# Editing a minibinder against SarZ

The target was the bacterial HTH-type transcriptional regulator SarZ.

Target sequence: MKLDDILGFKLYKVTSLLKGQIFHQFFESGIDINFEQWIILNRLWDEDGLVQNDLLQKTMQTKGNLARTLKKMSEEGLINKKENEEDQRSARIFLTKKGQQLKTKLRPIALKKLAHATDGISANELKIVHRVLEQMAENLKRG

Starting binder: MKEREKMIEEFAKEILKENGLDEDDPDYKEVLKAVRKFVRFIVEENGGKITLEETKKLFRKFFF

Predicted complex (target, then binder):
Amino acid sequence: MKLDDILGFKLYKVTSLLKGQIFHQFFESGIDINFEQWIILNRLWDEDGLVQNDLLQKTMQTKGNLARTLKKMSEEGLINKKENEEDQRSARIFLTKKGQQLKTKLRPIALKKLAHATDGISANELKIVHRVLEQMAENLKRG
Amino acid sequence: MKEREKMIEEFAKEILKENGLDEDDPDYKEVLKAVRKFVRFIVEENGGKITLEETKKLFRKFFF
């Protein structure tokens, strides 16, 4: 059997090409962020001030990985963490001005790559792909 | 020109603007074409009765 005929490899191949090309362009634009930071930025660009526990559920990161990523983003001046003295898990994460301004620099790059990657694919086909992938992710999360 | 097609075009352009794609970008037309395709699908699935903000939320689910 050819490796390209295996569903898992197809998912890996598309993900690897997409991430590689998007993050190469981020780097060429002078912006050095990783995939975990990209995911967090996208959630905050859509909804600023998220509680840290909500970010944990929206990002598929472990608690430890999220904490490390948020610390790094804070040190780089992308976010501020506003503590709740009674419960650190209820701390809210806000974009700084620098973090907000990255949206208009980074989203065009990702949007252009996604437009290119989906050329020749109908919106209905993509809706089906999203439904299938969401179901697969849900099945895998059920323990 | 139908009102729905005007709405679709306007929504697509607003989505590009919100995501920082300048009309002067050499890829603007290609990206607008792709986004318009999705916006048309979203608007038509909702019977043409959908706001810009609702459309943005659904678009972000497909792309971000």
């Amino acid at each position: 059997m050819k490796l390209d005929d295996i569903l898992g490899f197809k998912l890996y191949k598309v993900t690897s090409l997409l991430k590689g090309q998007i993050f190469h362009q981020f780097f060429e634009s002078g912006i050095d962020i990783n995939f975990e930071q990209w995911i967090i930025l996208n959630r905050l660009w859509d909804e600023d001030g998220l509680v840290q526990n909500d970010l944990l559920q929206k990002t598929m990161q472990t608690k430890g990985n999220l904490a490390r990523t948020l610390k790094k983003m804070s040190e780089e001046g992308l976010i501020n963490k506003k503590e709740n003295e009674e419960d650190q898990r209820s701390a809210r994460i806000f974009l700084t001005k620098k973090g907000q301004q990255l949206k208009t620099k980074l989203r065009p790059i990702a949007l252009k790559k996604l437009a290119h990657a989906t050329d020749g694919i109908s919106a209905n086909e993509l809706k089906i792909v999203h439904r299938v992938l969401e179901q697969m992710a849900e099945n895998l999360k059920r323990g | 020109m139908k009102e729905r097609e005007k709405m679709i075009e306007e929504f697509a352009k607003e989505i590009l603007k919100e995501n920082g794609l300048d009309e002067d970008d050499p890829d603007y037309k290609e990206v607008l074409k792709a986004v318009r395709k999705f916006v048309r699908f979203i608007v038509e699935e909702n019977g043409g009765k959908i706001t810009l903000e609702e459309t943005k939320k659904l678009f972000r689910k497909f792309f971000f």

All structures and binding changes here came from computational predictions, and none was measured.

## Around target K127 and H130

Round 1 combined E30K and F62L. Binder E30 had no steady partner, while F62 lay against target L126, K127 and H130, with a backbone hydrogen bond to H130. When these edits entered the starting design, our first reference, predicted binding was essentially unchanged. K30 found no partner and L62 touched only H130, suggesting that the ring was dispensable.

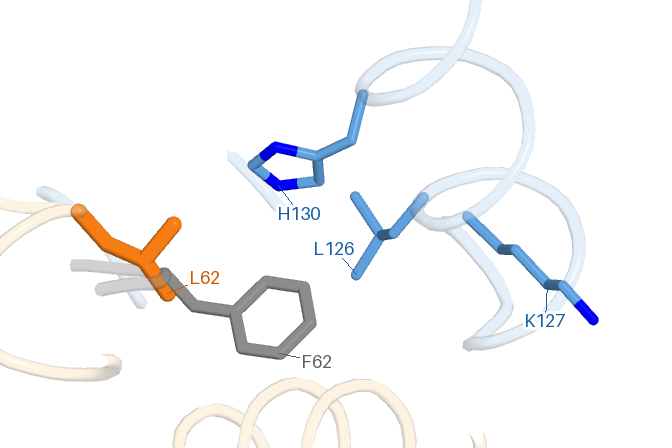
F62L beside target L126, K127 and H130, with the old side chain gray, the new one orange and target residues blue. In every panel, a dashed line is a polar contact in that particular model; the discussion ignores those that don't recur across predictions.

Round 2 paired K29E, at a position without steady target contact, with F41Y, where the ring rested on target A123, N124 and K127. What the pair did, basically, was leave modelled binding as it was. Y41 kept those neighbors and hydrogen-bonded to K127, and binder F38 reached target T118. The new bond may merely have replaced one to water.

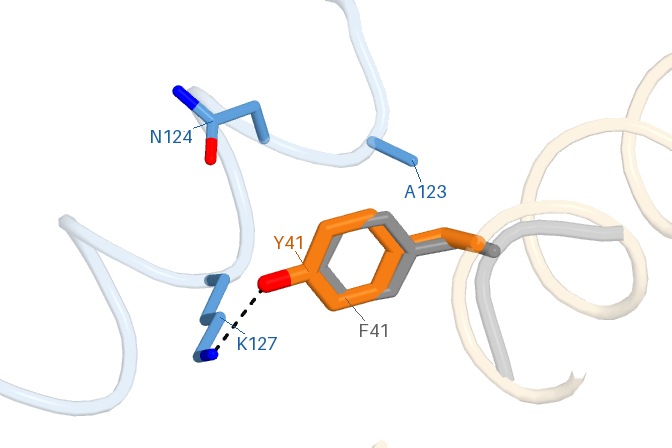
F41Y with target A123, N124 and K127.

## The binder's second helix and tail

Round 3 tried K37E and F64K. K37 hydrogen-bonded to the backbone of target I121, and F64 sat against target W38, R107 and L111, with a backbone hydrogen bond to R43. Relative to the reference, the pair was predicted to be highly detrimental. The binder could not be placed reliably, so contacts offered no explanation. A lysine near target R107 could be repelled, but either edit might have been responsible.

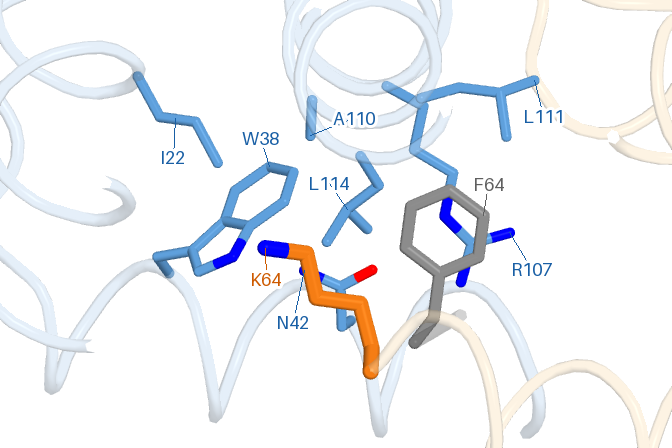
F64K with target W38, N42, R107, L111 and L114.

Round 4 made F38W and R60Y. Binder F38 touched target A123 and L126, and R60 formed a salt bridge with target D46. Introducing both left predicted affinity about the same. The new tryptophan kept only L126, Y60 leaned on D46 without the charge pairing, and binder F62 lost its hydrogen bond. The salt bridge apparently was not essential.

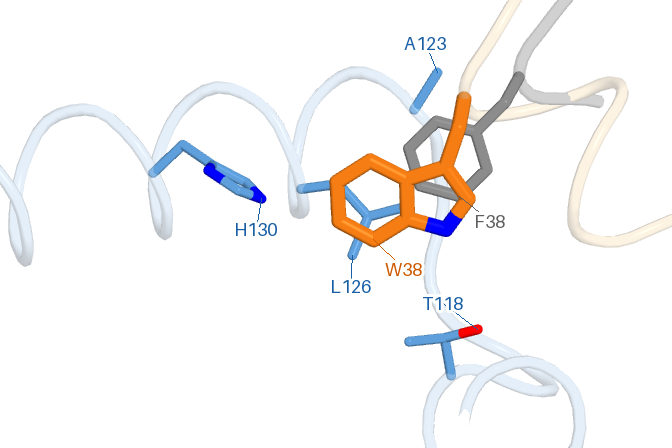
F38W with target T118, A123, L126 and H130.

Round 5 brought G20A and F41W. G20 grazed target T104 and P108, while F41 lay along target A123, N124 and K127. With both in the reference, computed binding hardly moved. A20 settled against T104 and P108 and binder N19 reached target L111, but W41 lost N124 and binder F62 left K127. Small gains and losses may have cancelled.

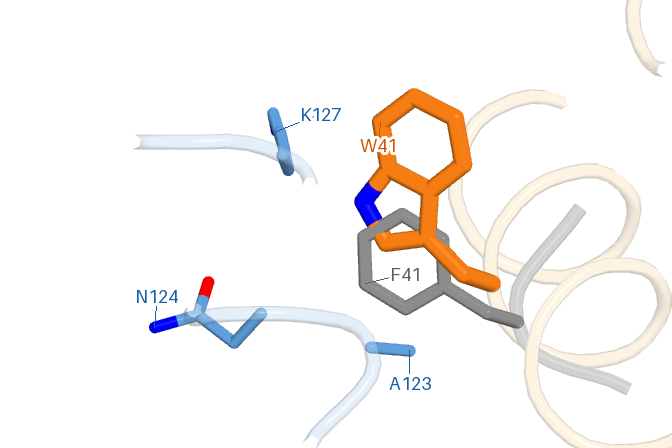
F41W beside target A123, N124 and K127.

Round 6 applied F62Y and F64E to the rings facing, respectively, target L126, K127 and H130 and target W38, R107 and L111. The net effect was to leave predicted binding where it stood. Y62 retained K127 and H130, E64 only brushed R107 and L114, and binder K61 engaged H130. That new contact may have compensated, or glutamate may have been acceptable near the positive R107.

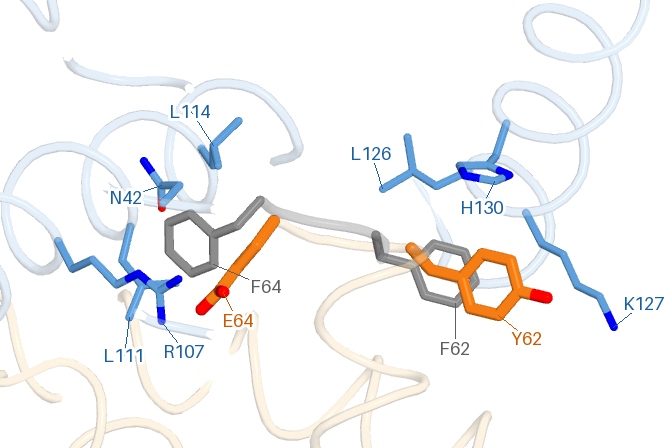
F64E and F62Y with target R107, L111, L114, L126, K127 and H130.

## Along the target helix bearing L111, K112 and L114

Round 7 tested D27K and F59L. D27 formed a salt bridge with target K112, and F59 rested on target L111. The pair was predicted to be detrimental relative to the reference. K27 stayed beside K112, now with a like charge, and L59 had no steady contact. Repulsion and lost hydrophobic packing were both plausible causes.

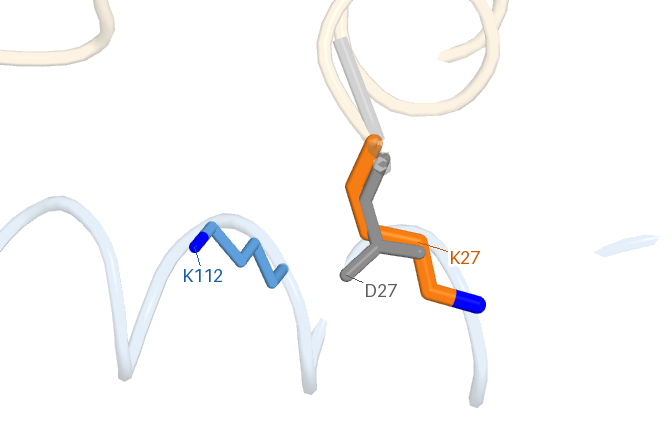
D27K next to target K112.

Round 8 combined F38M and F62K, replacing one ring on target A123 and L126 and another on target L126, K127 and H130. Introducing them increased predicted affinity, and this design became the reference. M38 reached target L114, while K62 kept H130. Binder F41 shifted from target A123 and N124 to L126, and binder R40 picked up A123. Flexible methionine may have let the helices fit together better, though neither edit was tested alone.

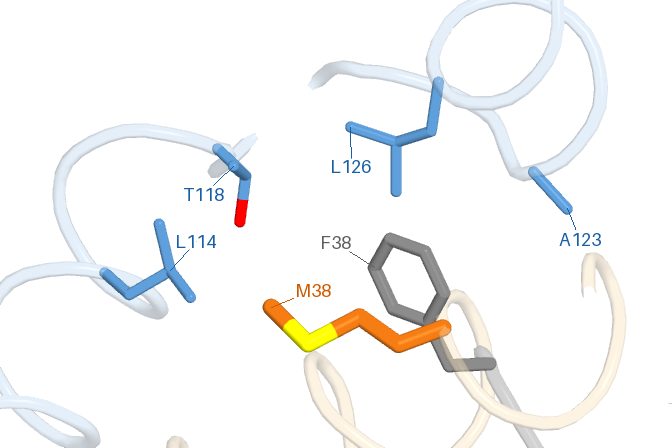
F38M with target L114, T118, A123 and L126.

Round 9 made D25E and K62I, where D25 was salt-bridged to target K112 and K62 touched target H130. When these entered the new reference, modelled binding weakened. Both replacements kept those contacts, but binder D27 lost its own bridge to K112. The longer acid perhaps disturbed the shared pairing, or branched isoleucine suited its site less well.

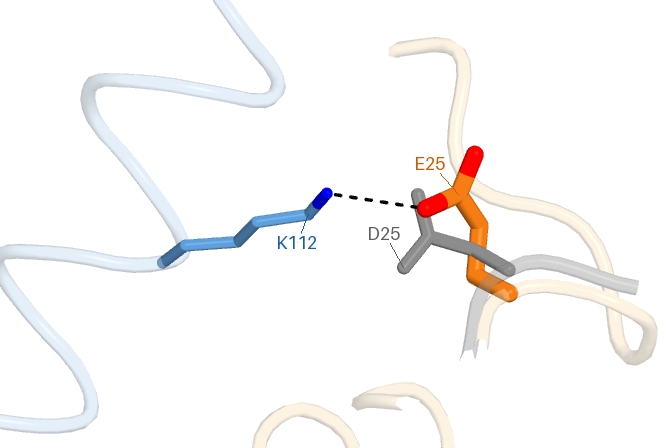
D25E next to target K112.

Round 10 paired E18L with M38V. E18 only skimmed target K103, whereas M38 pressed on target L114. What these edits did was reduce predicted binding. L18 remained peripheral, V38 lost L114 and just grazed target L126, and binder F64 let go of target N42 and R43. Valine was probably too short to do methionine's job, although E18L may have contributed.

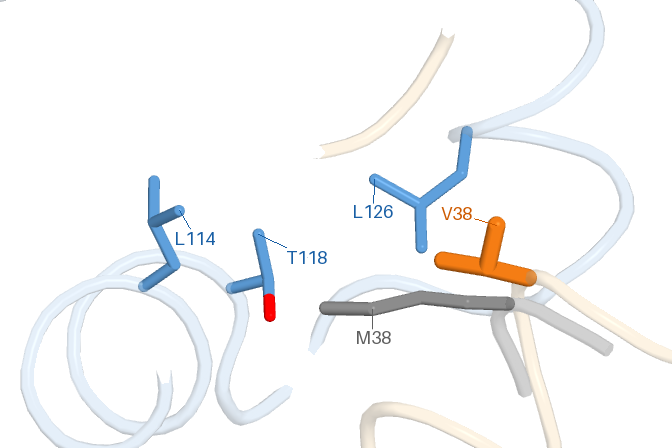
M38V with target L114, T118 and L126.

Round 11 tried N19W and F59L. N19 hydrogen-bonded to target R107 and, like F59, touched target L111. Against the reference, the pair was expected to be severely detrimental. W19 spread over target R107, P108 and L111, trading the R107 bond for a backbone bond to T104, and L59 again lost contact. Binder D25 lost its bridge to target K112 and D27 its packing there, although binder E30 moved in. The bulky indole may have displaced this stretch of the interface.

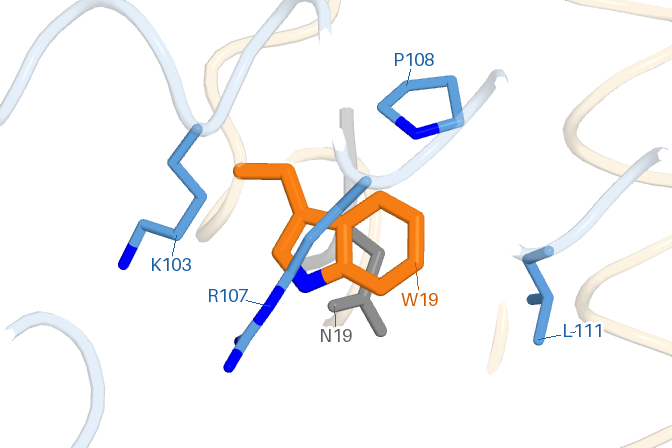
N19W with target K103, R107, P108 and L111.

Round 12 brought D27E and F59Y, at the salt bridge to target K112 and the contact with target L111. Introducing them decreased computed affinity. Both interactions survived, but binder M38 moved from target L114 to H130, and binder L21 and R40 lost target P108 and A123, respectively. Even slightly larger side chains may have altered how the binder sat.

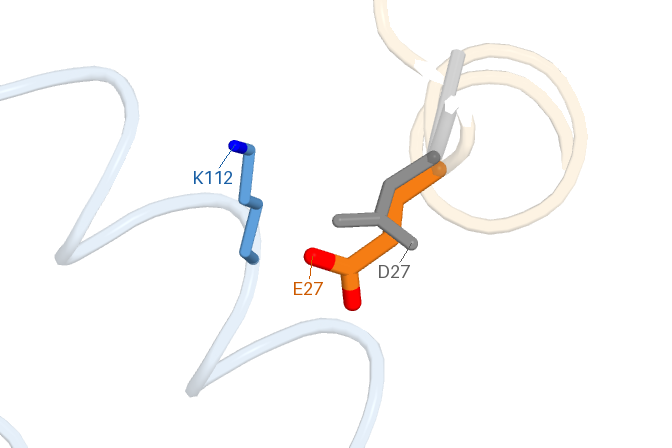
D27E beside target K112.

Round 13 combined F59L and R60W, where F59 touched target L111 and R60 paired with target D46. With these in the reference, predicted binding weakened. L59 lost its contact, while W60 swung onto target W38, R107 and L111. Binder F64 shifted toward target A110 and L114, giving up N42 and R43. Tryptophan may have competed for F64's site, compounding the loss at position 59.

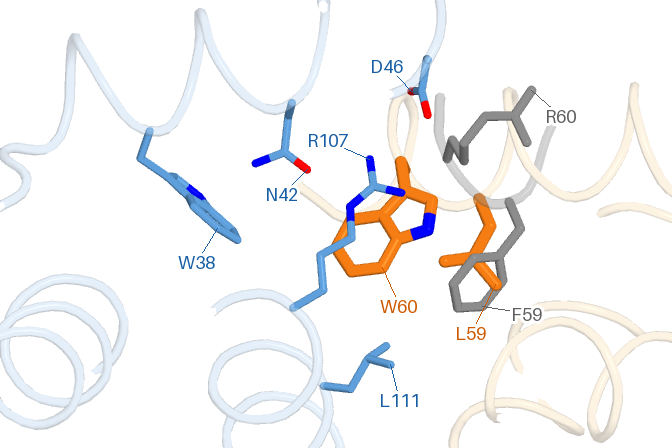
R60W and F59L with target W38, N42, D46, R107 and L111.

## The target's D119–S122 loop and the P108 edge

Round 14 made K37S and R60G. K37 hydrogen-bonded to the backbone of target T118 and I121, and R60 bridged to target D46. Basically, the edits left modelled binding as it was. S37 made only glancing contact, and G60 formed a backbone hydrogen bond to target R43. Gains elsewhere, including a salt bridge from binder E18 to target K103, may have offset the losses.

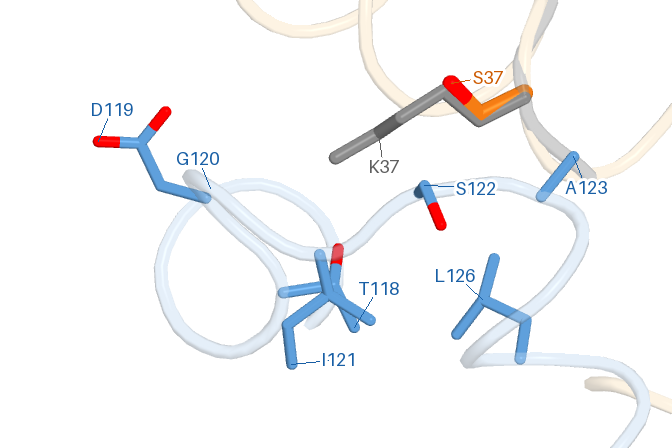
K37S with target T118 through A123 and L126.

Round 15 tested L21K and K62R, at residues resting on target P108 and H130, respectively. The pair was predicted to be strongly detrimental relative to the reference. R62 kept H130, but K21 scarcely reached P108, and binder D25 lost its bridge to target K112. One plausible reading is that a positive charge replacing leucine upset the acidic stretch facing K112, though K62R could not be cleared.

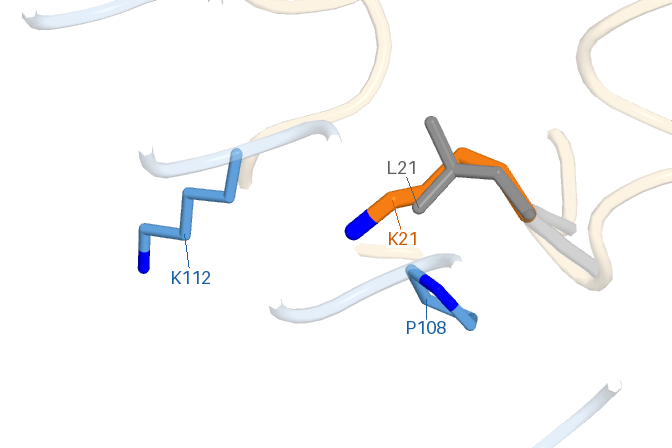
L21K with target P108 and K112.

Round 16 paired E30F with F41Y. E30 lightly brushed target A115 and H116, and F41 lay on target L126, K127 and H130. Introducing the pair raised predicted affinity, and both edits were carried into the reference. F30 covered target A115, H116 and D119, Y41 added target A123, and binder K62 gained a backbone hydrogen bond to H130. The new aromatic packing at position 30 was an appealing explanation, but F41Y now had different neighbors than in round 2 and may also have helped.

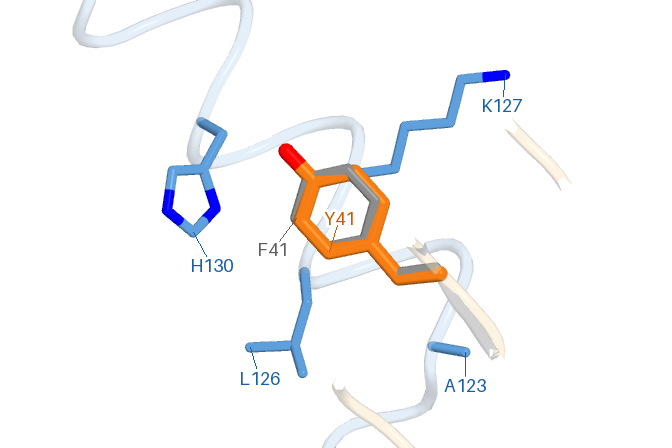
F41Y with target A123, L126, K127 and H130.

Round 17 brought E9D and K37T. E9 had no lasting target contact, while K37 bonded to the backbone of target T118 and I121 and touched S122 and L126. When both entered the reference, computed binding was essentially unchanged. D9 stayed unengaged, T37 rested on target S122 and A123, and binder V31 reached target A115. As in round 14, the lysine's hydrogen bonds seemed replaceable.

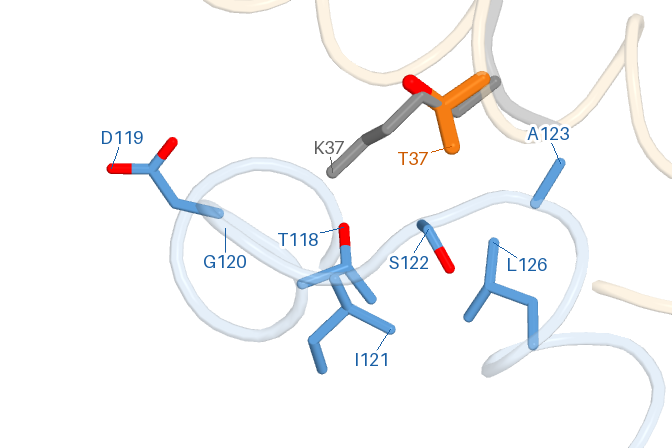
K37T with target T118 through A123 and L126.

Round 18 tried K2S, at a residue with no steady partner, and G20D, where glycine grazed target T104 and P108. What they did was leave predicted binding about level. S2 remained unengaged, while D20 lay against T104 and P108. As with alanine earlier, this edge seemed to accept a small side chain without rewarding it.

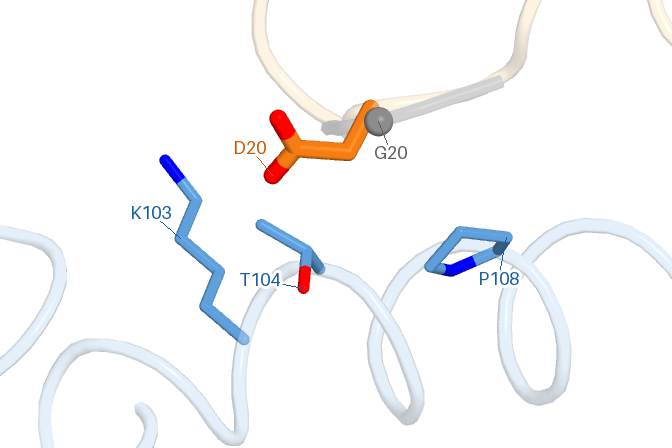
G20D with target K103, T104 and P108.

## The whole interface

The best design came from round 16 and carried E30F, M38 in place of F38, F41Y and F62K. Its predicted binding was far better than that of the starting binder.

Final binder: MKEREKMIEEFAKEILKENGLDEDDPDYKFVLKAVRKMVRYIVEENGGKITLEETKKLFRKKFF

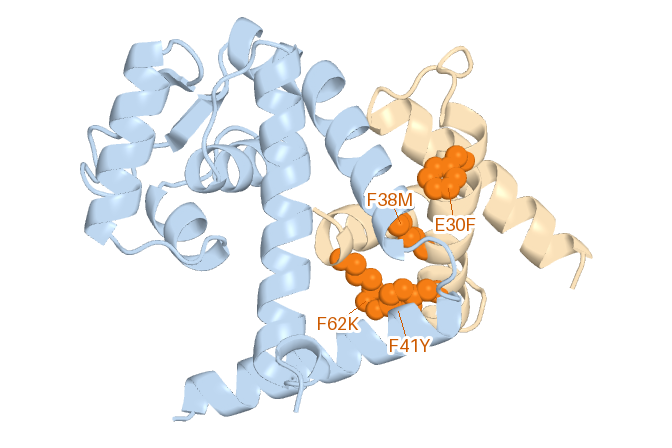
The final complex, with the target pale blue, the binder pale orange and side chains that differ from the start as orange spheres.

The predictions favored a hydrophobic face on the binder's second helix: an aromatic at 30 over target A115 and H116, a long, flexible methionine at 38 reaching target L114, and an aromatic at 41 along target A123 to H130. Lysine at 62 suited the contact with target H130. These gains came in pairs, so individual credit remained uncertain.

They also favored keeping binder N19 against target R107, leucine at 21, the short acids D25 and D27 around target K112, and F59 on target L111. Binder V31, A34 and F63 supplied further packing but were never edited. F64 filled the site by target W38 and R107, although a variant with glutamate there held level. Binder positions 20, 37 and 60 accepted small residues.

The edits to avoid, judging from the pairs with weaker predicted binding, were positive charges or longer acids near target K112, valine at 38, tryptophan at 19 or 60, and K37E together with F64K. Isoleucine and arginine at 62 appeared only in weaker designs, as did every replacement of F59.